Researcher: The target is bacterial small ribosomal subunit protein uS9: MNTISGRRKEATAVVRLTKGTGVVTVNKKSIDEYFGRDVAKMIVRQPLVLTKNAEAYDVDAKVQGGGSFGQAGAIRLAISKALLEENPELRAELKKAGYLTRDSRVKERKKVGLKKARKSPQFSKR

The starting nanobody, numbered sequentially along its chain, is: EVQLVESGGGLVQPGGSLRLSCAASGRSLDNYILGWFRQAPGQEREFVALINWRSGVTDYSDSAKGRFTISRDNAKNTVYLQMNSLKPEDTGVYFCAAIHIEYDGLEYWGQGTQVTVSS

This is the structural model for those sequences.
Amino acid sequence: MNTISGRRKEATAVVRLTKGTGVVTVNKKSIDEYFGRDVAKMIVRQPLVLTKNAEAYDVDAKVQGGGSFGQAGAIRLAISKALLEENPELRAELKKAGYLTRDSRVKERKKVGLKKARKSPQFSKR
Amino acid sequence: EVQLVESGGGLVQPGGSLRLSCAASGRSLDNYILGWFRQAPGQEREFVALINWRSGVTDYSDSAKGRFTISRDNAKNTVYLQMNSLKPEDTGVYFCAAIHIEYDGLEYWGQGTQVTVSS
């Protein structure tokens, strides 16, 4: 399979899709070992799930730069492009889902103190 | 900013069902993954179900698969969790979250709704 690249923010990704069973590796690690957050793992898989190819391909991704969500987005873009190479009919579906575009959301980032409670939540244990 | 308000929690017997709702307001959700997380007393918060707002793609934890369904209503800016076949171990506070796809740490949380499953 051809190697397909994607870029998101400061992150770049190169992916290779091969016919397989849905195994995803990132930088020689399983996706579960590489990404600690479930949301990042979901982001990577989205184009495969959307197009009903989650168990049709194995993904070998190499990624560098940026943060984990940026890396997940770069991989998602690269996977989406690779799926288009296999089946151009997927373009409308992938485009409508927003998986083929790079977006800047600088304004949203600025408005949220990245010190949200999720990083240091105080839940009553009792 | 995004504001999230959960509702639908309550007391239910084992085997019963509940439907949780999370009304969102404040801005477009197109670049967010919305989800349900839960926390039992003395335990870490755990993911239950996620939905990409724009695409509708979902993901479920192992404990939720087959029993719970996450869905969304774009017109009402609302995400739902249909919980069937409830078990005592599902007891906890259920939180709705909106997590920005692009910016790690950019996320909003509701105050939570209590779900109690006991005979």
């Amino acid at each position: 399979m051809n190697t397909i690249s994607g870029r998101r923010k400061e992150a770049t990704a190169v992916v290779r899709l091969t016919k397989g069973t849905g195994v995803v590796t990132v930088n020689k690690k399983s996706i579960d070992e590489y990404f600690g957050r479930d949301v990042a793992k979901m982001i990577v898989r989205q184009p495969l799930v959307l197009t009903k190819n989650a168990e049709a391909y194995d993904v070998d991704a190499k990624v560098q730069g940026g943060g984990s969500f940026g890396q997940a987005g770069a991989i998602r873009l690269a996977i989406s492009k690779a799926l288009l190479e296999e089946n151009p009919e997927l373009r409308a579906e992938l485009k409508k889902a927003g998986y083929l575009t790079r977006d800047s959301r600088v304004k949203e980032r600025k408005k949220v103190g990245l010190k949200k409670a999720r990083k240091s939540p105080q839940f009553s244990k009792r | 900013e995004v504001q999230l308000v959960e509702s639908g929690g309550g007391l239910v017997q084992p085997g019963g069902s509940l439907r949780l709702s999370c009304a969102a307001s404040g801005r477009s959700l197109d670049n967010y993954i919305l989800g349900w997380f839960r926390q039992a007393p003395g335990q870490e918060r755990e993911f239950v179900a996620l939905i990409n707002w724009r695409s509708g793609v979902t993901d479920y934890s192992d404990s939720a698969k087959g029993r719970f369904t996450i869905s969304r209503d774009n017109a009402k800016n609302t995400v739902y969790l249909q919980m069937n076949s409830l078990k005592p171990e599902d007891t906890g506070v259920y939180f709705c979250a909106a997590i920005h796809i692009e910016y790690d740490g950019l996320e909003y949380w509701g105050q939570g709704t209590q779900v109690t499953v006991s005979s």

Modeller: Every structure and binding effect discussed here is computed, not measured.

Researcher: True or false: I101T, in CDR3, is predicted to outperform the starting design.

Modeller: False, they tie, so the start remains the reference. Ile101 only grazes the target's Ile43, Phe69 and Arg76, and the smaller, polar threonine still brushes the first two. Added packing elsewhere, against target Met42 and Val106, brings no net gain.

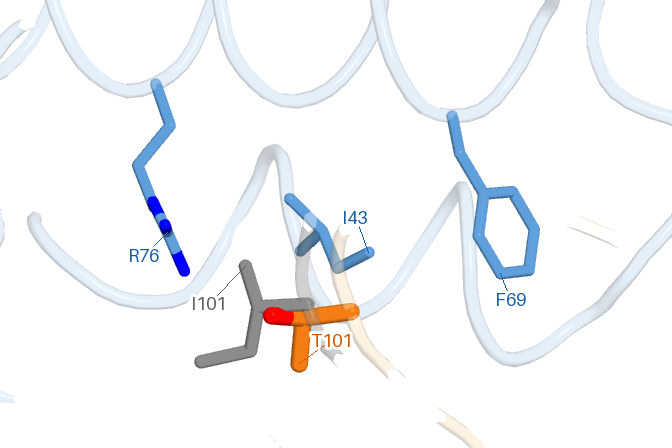
I101T beside target Ile43, Phe69 and Arg76, with the old side chain gray, the new one orange and target residues blue. The close-ups each come from a single predicted structure, whose polar contacts are dashed; the text follows the consensus of the predictions, so the two can differ.

Researcher: Can D104E, in CDR3, out-bind the reference?

Modeller: Yes, it is predicted to, and it becomes the reference. Asp104 forms a salt bridge with target Arg37, hydrogen-bonds to Ser68 and rests against Phe69. Glutamate, one carbon longer, keeps only the Phe69 contact here, so the contacts don't explain the gain.

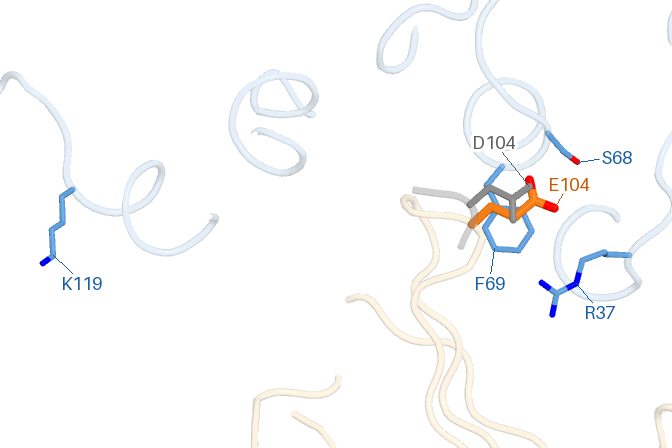
D104E with target Arg37, Ser68 and Phe69.

Researcher: Would one expect I101P to bind less well?

Modeller: Yes, weaker binding is expected. Proline replaces isoleucine's light touches with firmer packing against target Ile43, while binder Arg54 loses its hydrogen bond to the target's Lys96 backbone. The ring may constrain the loop unfavorably.

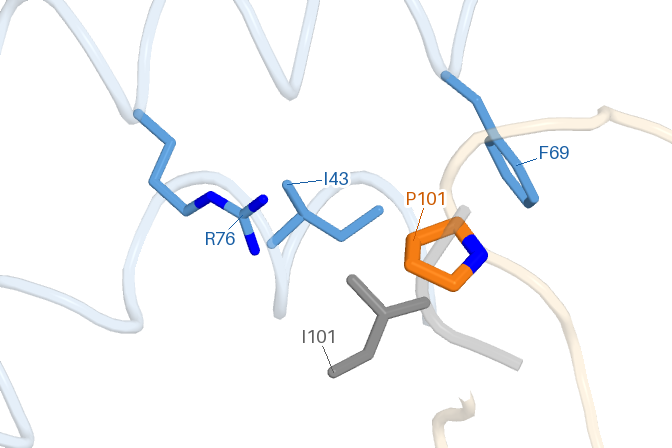
I101P with target Ile43, Phe69 and Arg76.

Researcher: True or false: L34M, in CDR1, improves predicted binding.

Modeller: False, it ties, and leucine stays. Neither hydrophobic side chain makes steady contact with the target, and new packing between binder Tyr108 and target Ala117 yields no clear advantage.

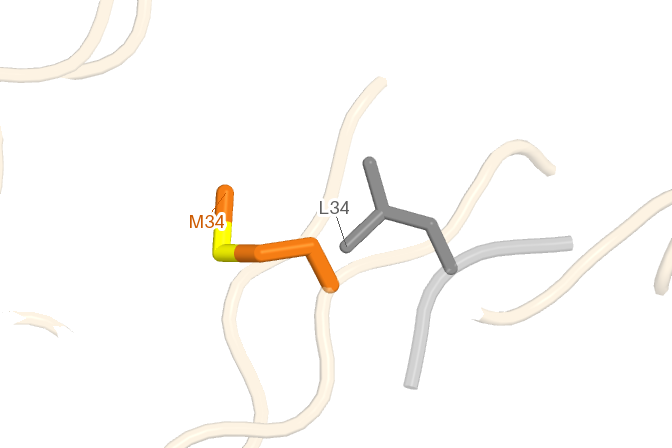
L34M, with no target residue close enough to draw.

Researcher: Can E102D, in CDR3, beat the reference?

Modeller: Yes, in the predictions it can, and it is carried forward with D104E. Aspartate preserves the salt bridge to target Arg8 and the backbone hydrogen bond to Lys9, and adds a hydrogen bond to target Ser104. The binder's Glu104 also picks up the bond to target Ser68. The shorter acid may fit this polar patch more closely.

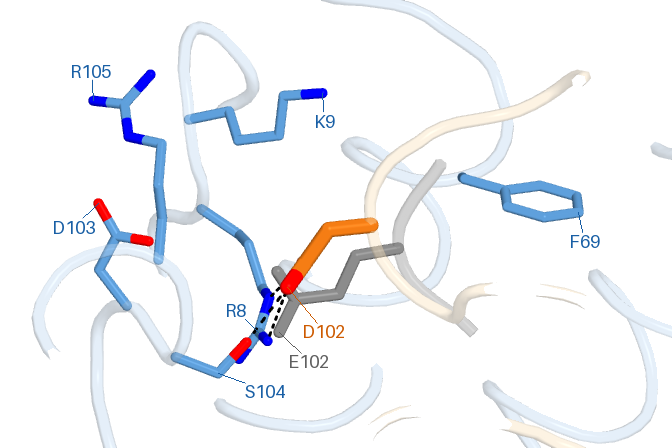
E102D with target Arg8, Lys9 and Ser104.

Researcher: With Asp102 in place, would one anticipate weaker binding from I101P?

Modeller: Yes, weaker binding is anticipated again. Proline once more leans on target Ile43 where isoleucine only skims it. No contact is lost elsewhere this time, so the binder's Arg54 bond is unlikely to be the whole explanation.

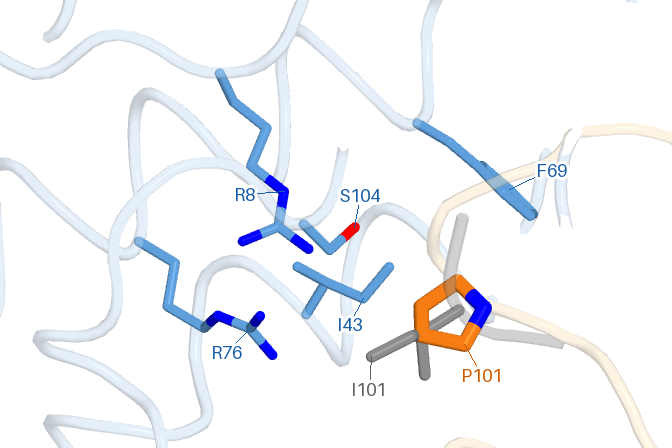
I101P with target Arg8, Ile43, Phe69 and Arg76.

Researcher: True or false: Y103G, in CDR3, would outperform the reference.

Modeller: False, it is predicted to do far worse. Tyr103 only brushes target Lys9, Phe69, Arg105 and Arg109, yet with glycine the nanobody cannot be placed reliably. Trading an aromatic ring for a flexible backbone may cost the loop its shape.

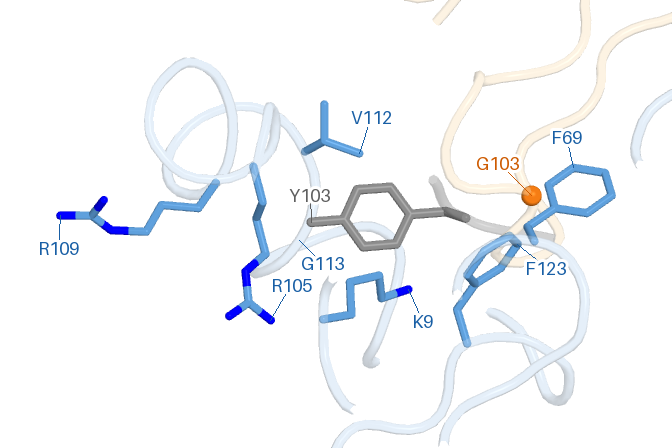
Y103G laid onto the reference pose, near target Lys9, Phe69, Arg105 and Arg109.

Researcher: Can H100I, in the same loop, bind more tightly?

Modeller: No, its predicted binding falls far short. His100 lightly touches target Phe69 and Glu108, whereas the variant has no convincing docked position. A branched, nonpolar side chain may suit this spot beside an acid poorly, though such faint contacts hardly explain so large a loss.

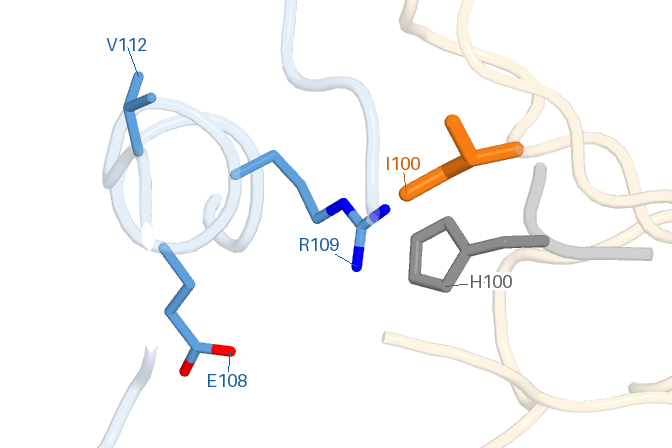
H100I with target Glu108, Arg109 and Val112.

Researcher: Would one expect I101L to weaken binding?

Modeller: Yes, that is the prediction. Leucine matches isoleucine in size but branches differently, and it turns glancing contact into packing against target Ile43. Proline does that too, which suggests that pressing closer here is unhelpful.

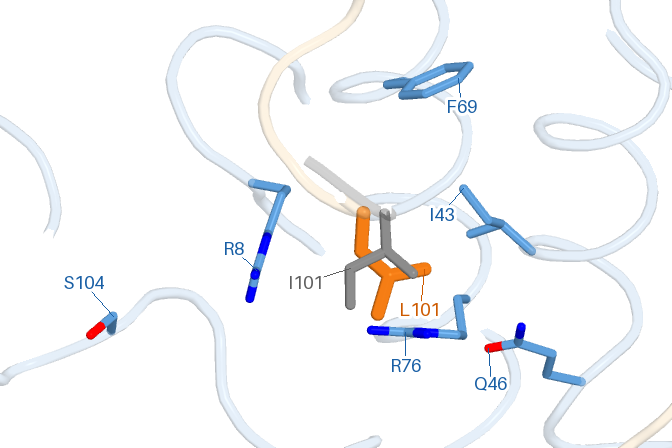
I101L with target Ile43, Gln46, Phe69 and Arg76.

Researcher: True or false: G105S, in CDR3, comes out ahead.

Modeller: False, computed binding is about level, so glycine stays. Gly105 grazes target Arg37, and serine's added hydroxyl finds no steady partner on the target.

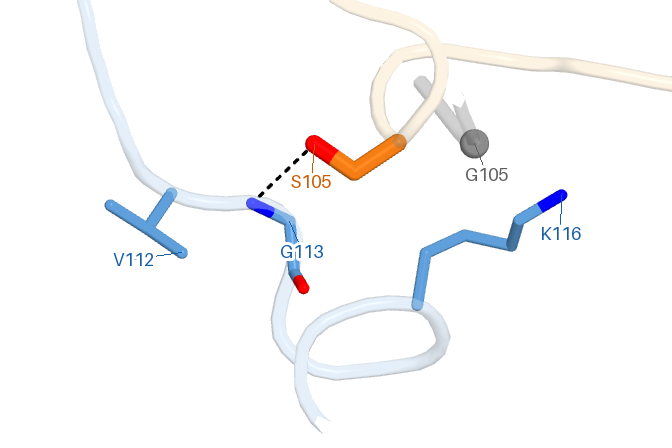
G105S near target Val112, Gly113 and Lys116, with the old binder laid onto the new pose.

Researcher: Can I33T, in CDR1, out-bind the reference?

Modeller: No, it is predicted to be much weaker. Ile33 nestles against Met42 and Ile43 on a target helix, and with threonine the binding arrangement becomes uncertain. A smaller, polar side chain probably covers that hydrophobic surface poorly.

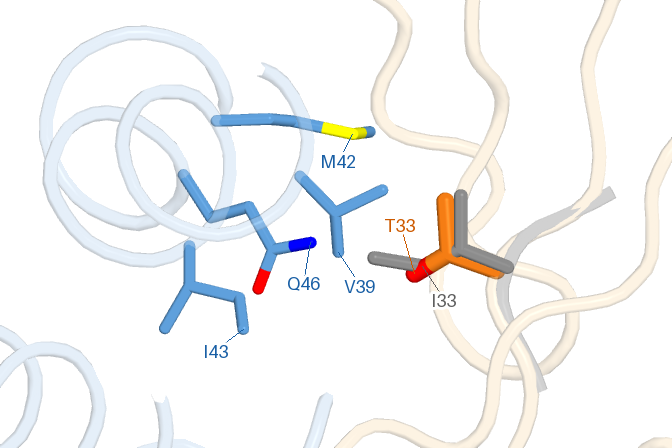
I33T with target Val39, Met42, Ile43 and Gln46.

Researcher: Would one anticipate poorer binding from N52D, in CDR2?

Modeller: No, better binding is anticipated, and this variant becomes the reference. Like asparagine, aspartate lies against target Gln46 and hydrogen-bonds to it, but it also bonds to target Tyr99. The carboxylate is plausibly a better acceptor for that hydroxyl. The binder's His100 and Tyr103 also gain packing against target Glu108.

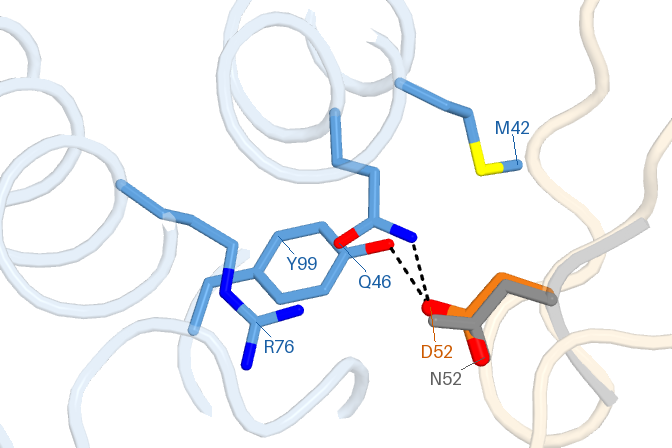
N52D with target Met42, Gln46, Arg76 and Tyr99.

Researcher: True or false: I51N, next door, would improve on that reference.

Modeller: False, modelled binding is far worse. Ile51 scarcely reaches target Met42, and asparagine makes no steady contact. Elsewhere, the binder's Leu50, Arg54 and Tyr103 lose contacts with target Asp38, Lys96 and Glu108, respectively. Isoleucine may support CDR2 from within, a role unsuited to a polar amide.

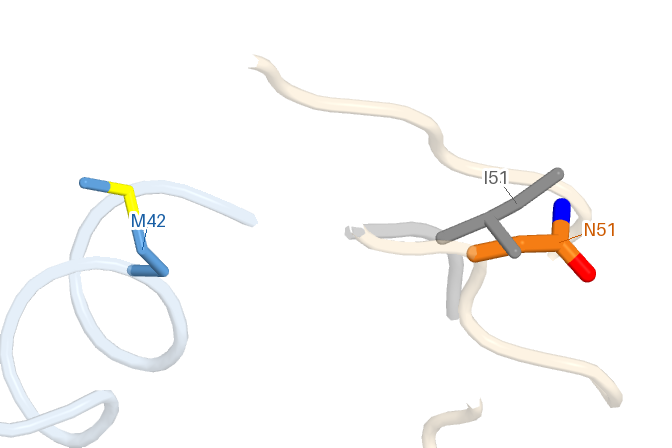
I51N with target Met42.

Researcher: Can H100Y bind better than the reference?

Modeller: No, it is predicted to fall short. Tyrosine swaps histidine's packing against target Glu108 for a hydrogen bond, and binder Asp102 loses its packing against target Lys9. Since isoleucine also loses, histidine's compact, polar ring may be what fits.

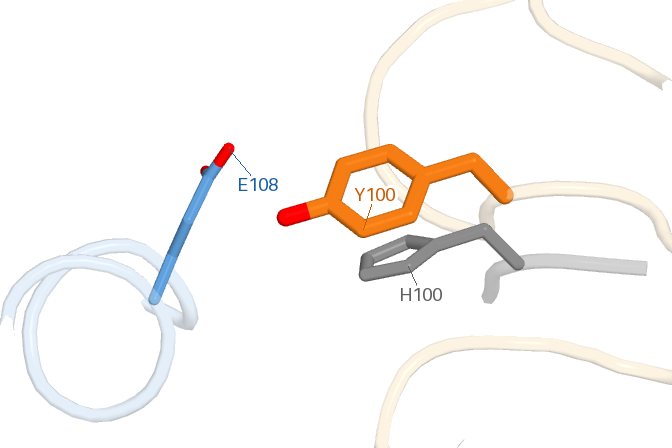
H100Y with target Glu108.

Researcher: Would one expect L50E, in CDR2, to bind less well?

Modeller: Yes, much weaker binding is expected. Leu50 sits against target Asp38, Val39 and Met42, while the variant has no dependable placement. Glutamate would put a charge on hydrophobic surface beside another acid, probably a double penalty.

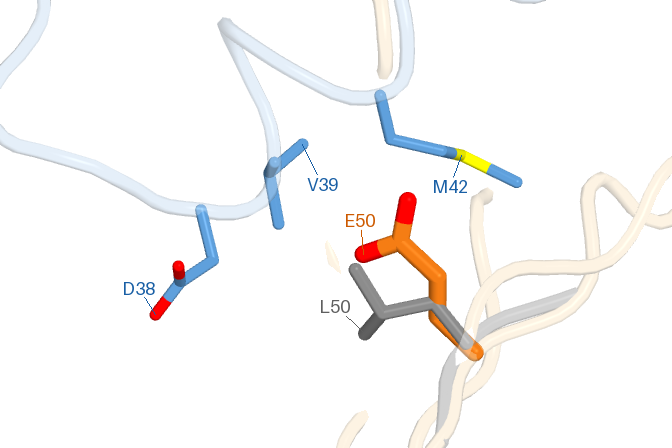
L50E laid onto the reference pose, with target Asp38, Val39 and Met42.

Researcher: True or false: I101G would outperform the reference.

Modeller: False, a tie is predicted, so isoleucine stays. Glycine keeps faint contact with target Ile43 and Phe69 but not Arg8 or Arg76. The nanobody shifts, and its Asp102 stops packing against target Lys9. As with threonine, bulk here seems dispensable.

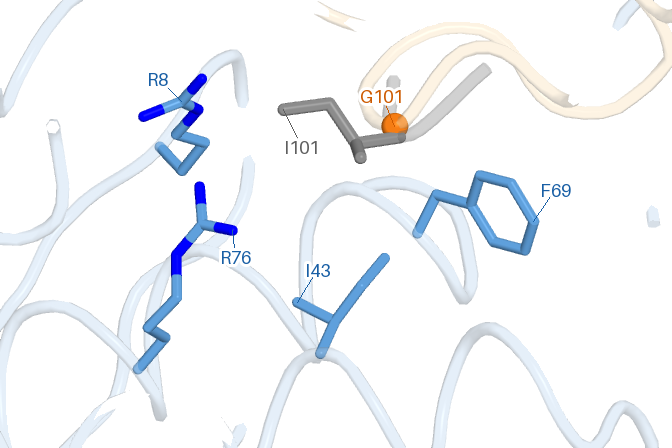
I101G with target Arg8, Ile43, Phe69 and Arg76.

Researcher: Which design is best overall?

Modeller: N52D/E102D/D104E is predicted to bind far better than the start, with a confidently modelled interface: EVQLVESGGGLVQPGGSLRLSCAASGRSLDNYILGWFRQAPGQEREFVALIDWRSGVTDYSDSAKGRFTISRDNAKNTVYLQMNSLKPEDTGVYFCAAIHIDYEGLEYWGQGTQVTVSS

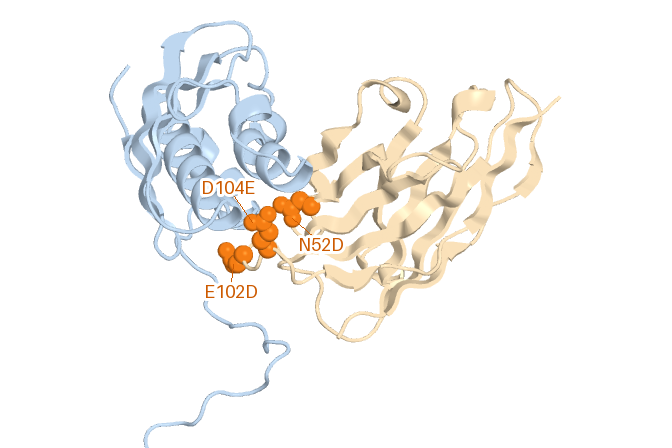
The final complex, with the target pale blue, the binder pale orange and the N52D/E102D/D104E side chains as orange spheres.

Researcher: What does this target want from a binder?

Modeller: The predictions favor hydrophobic cover for its helices: binder Ile33 and Leu50 over target Val39, Met42 and Ile43, binder Val57 against target Val49 and Leu50, and binder Ile99 against target Val39 and Phe69.

Around that patch, they favor acids of suitable length. The binder's Asp52 pairs with target Gln46 and Tyr99, and its Asp102 with Arg8 and Lys9. Its Glu104 meets target Ser68 and Phe69 and, in the final model, joins binder Glu107 in salt-bridging to Arg37.

They also favor keeping the binder's Ile51, His100 and Tyr103, despite modest direct contacts. They argue against polar replacements at binder positions 33, 50 and 51, and against proline or leucine at 101, where threonine and glycine are tolerated.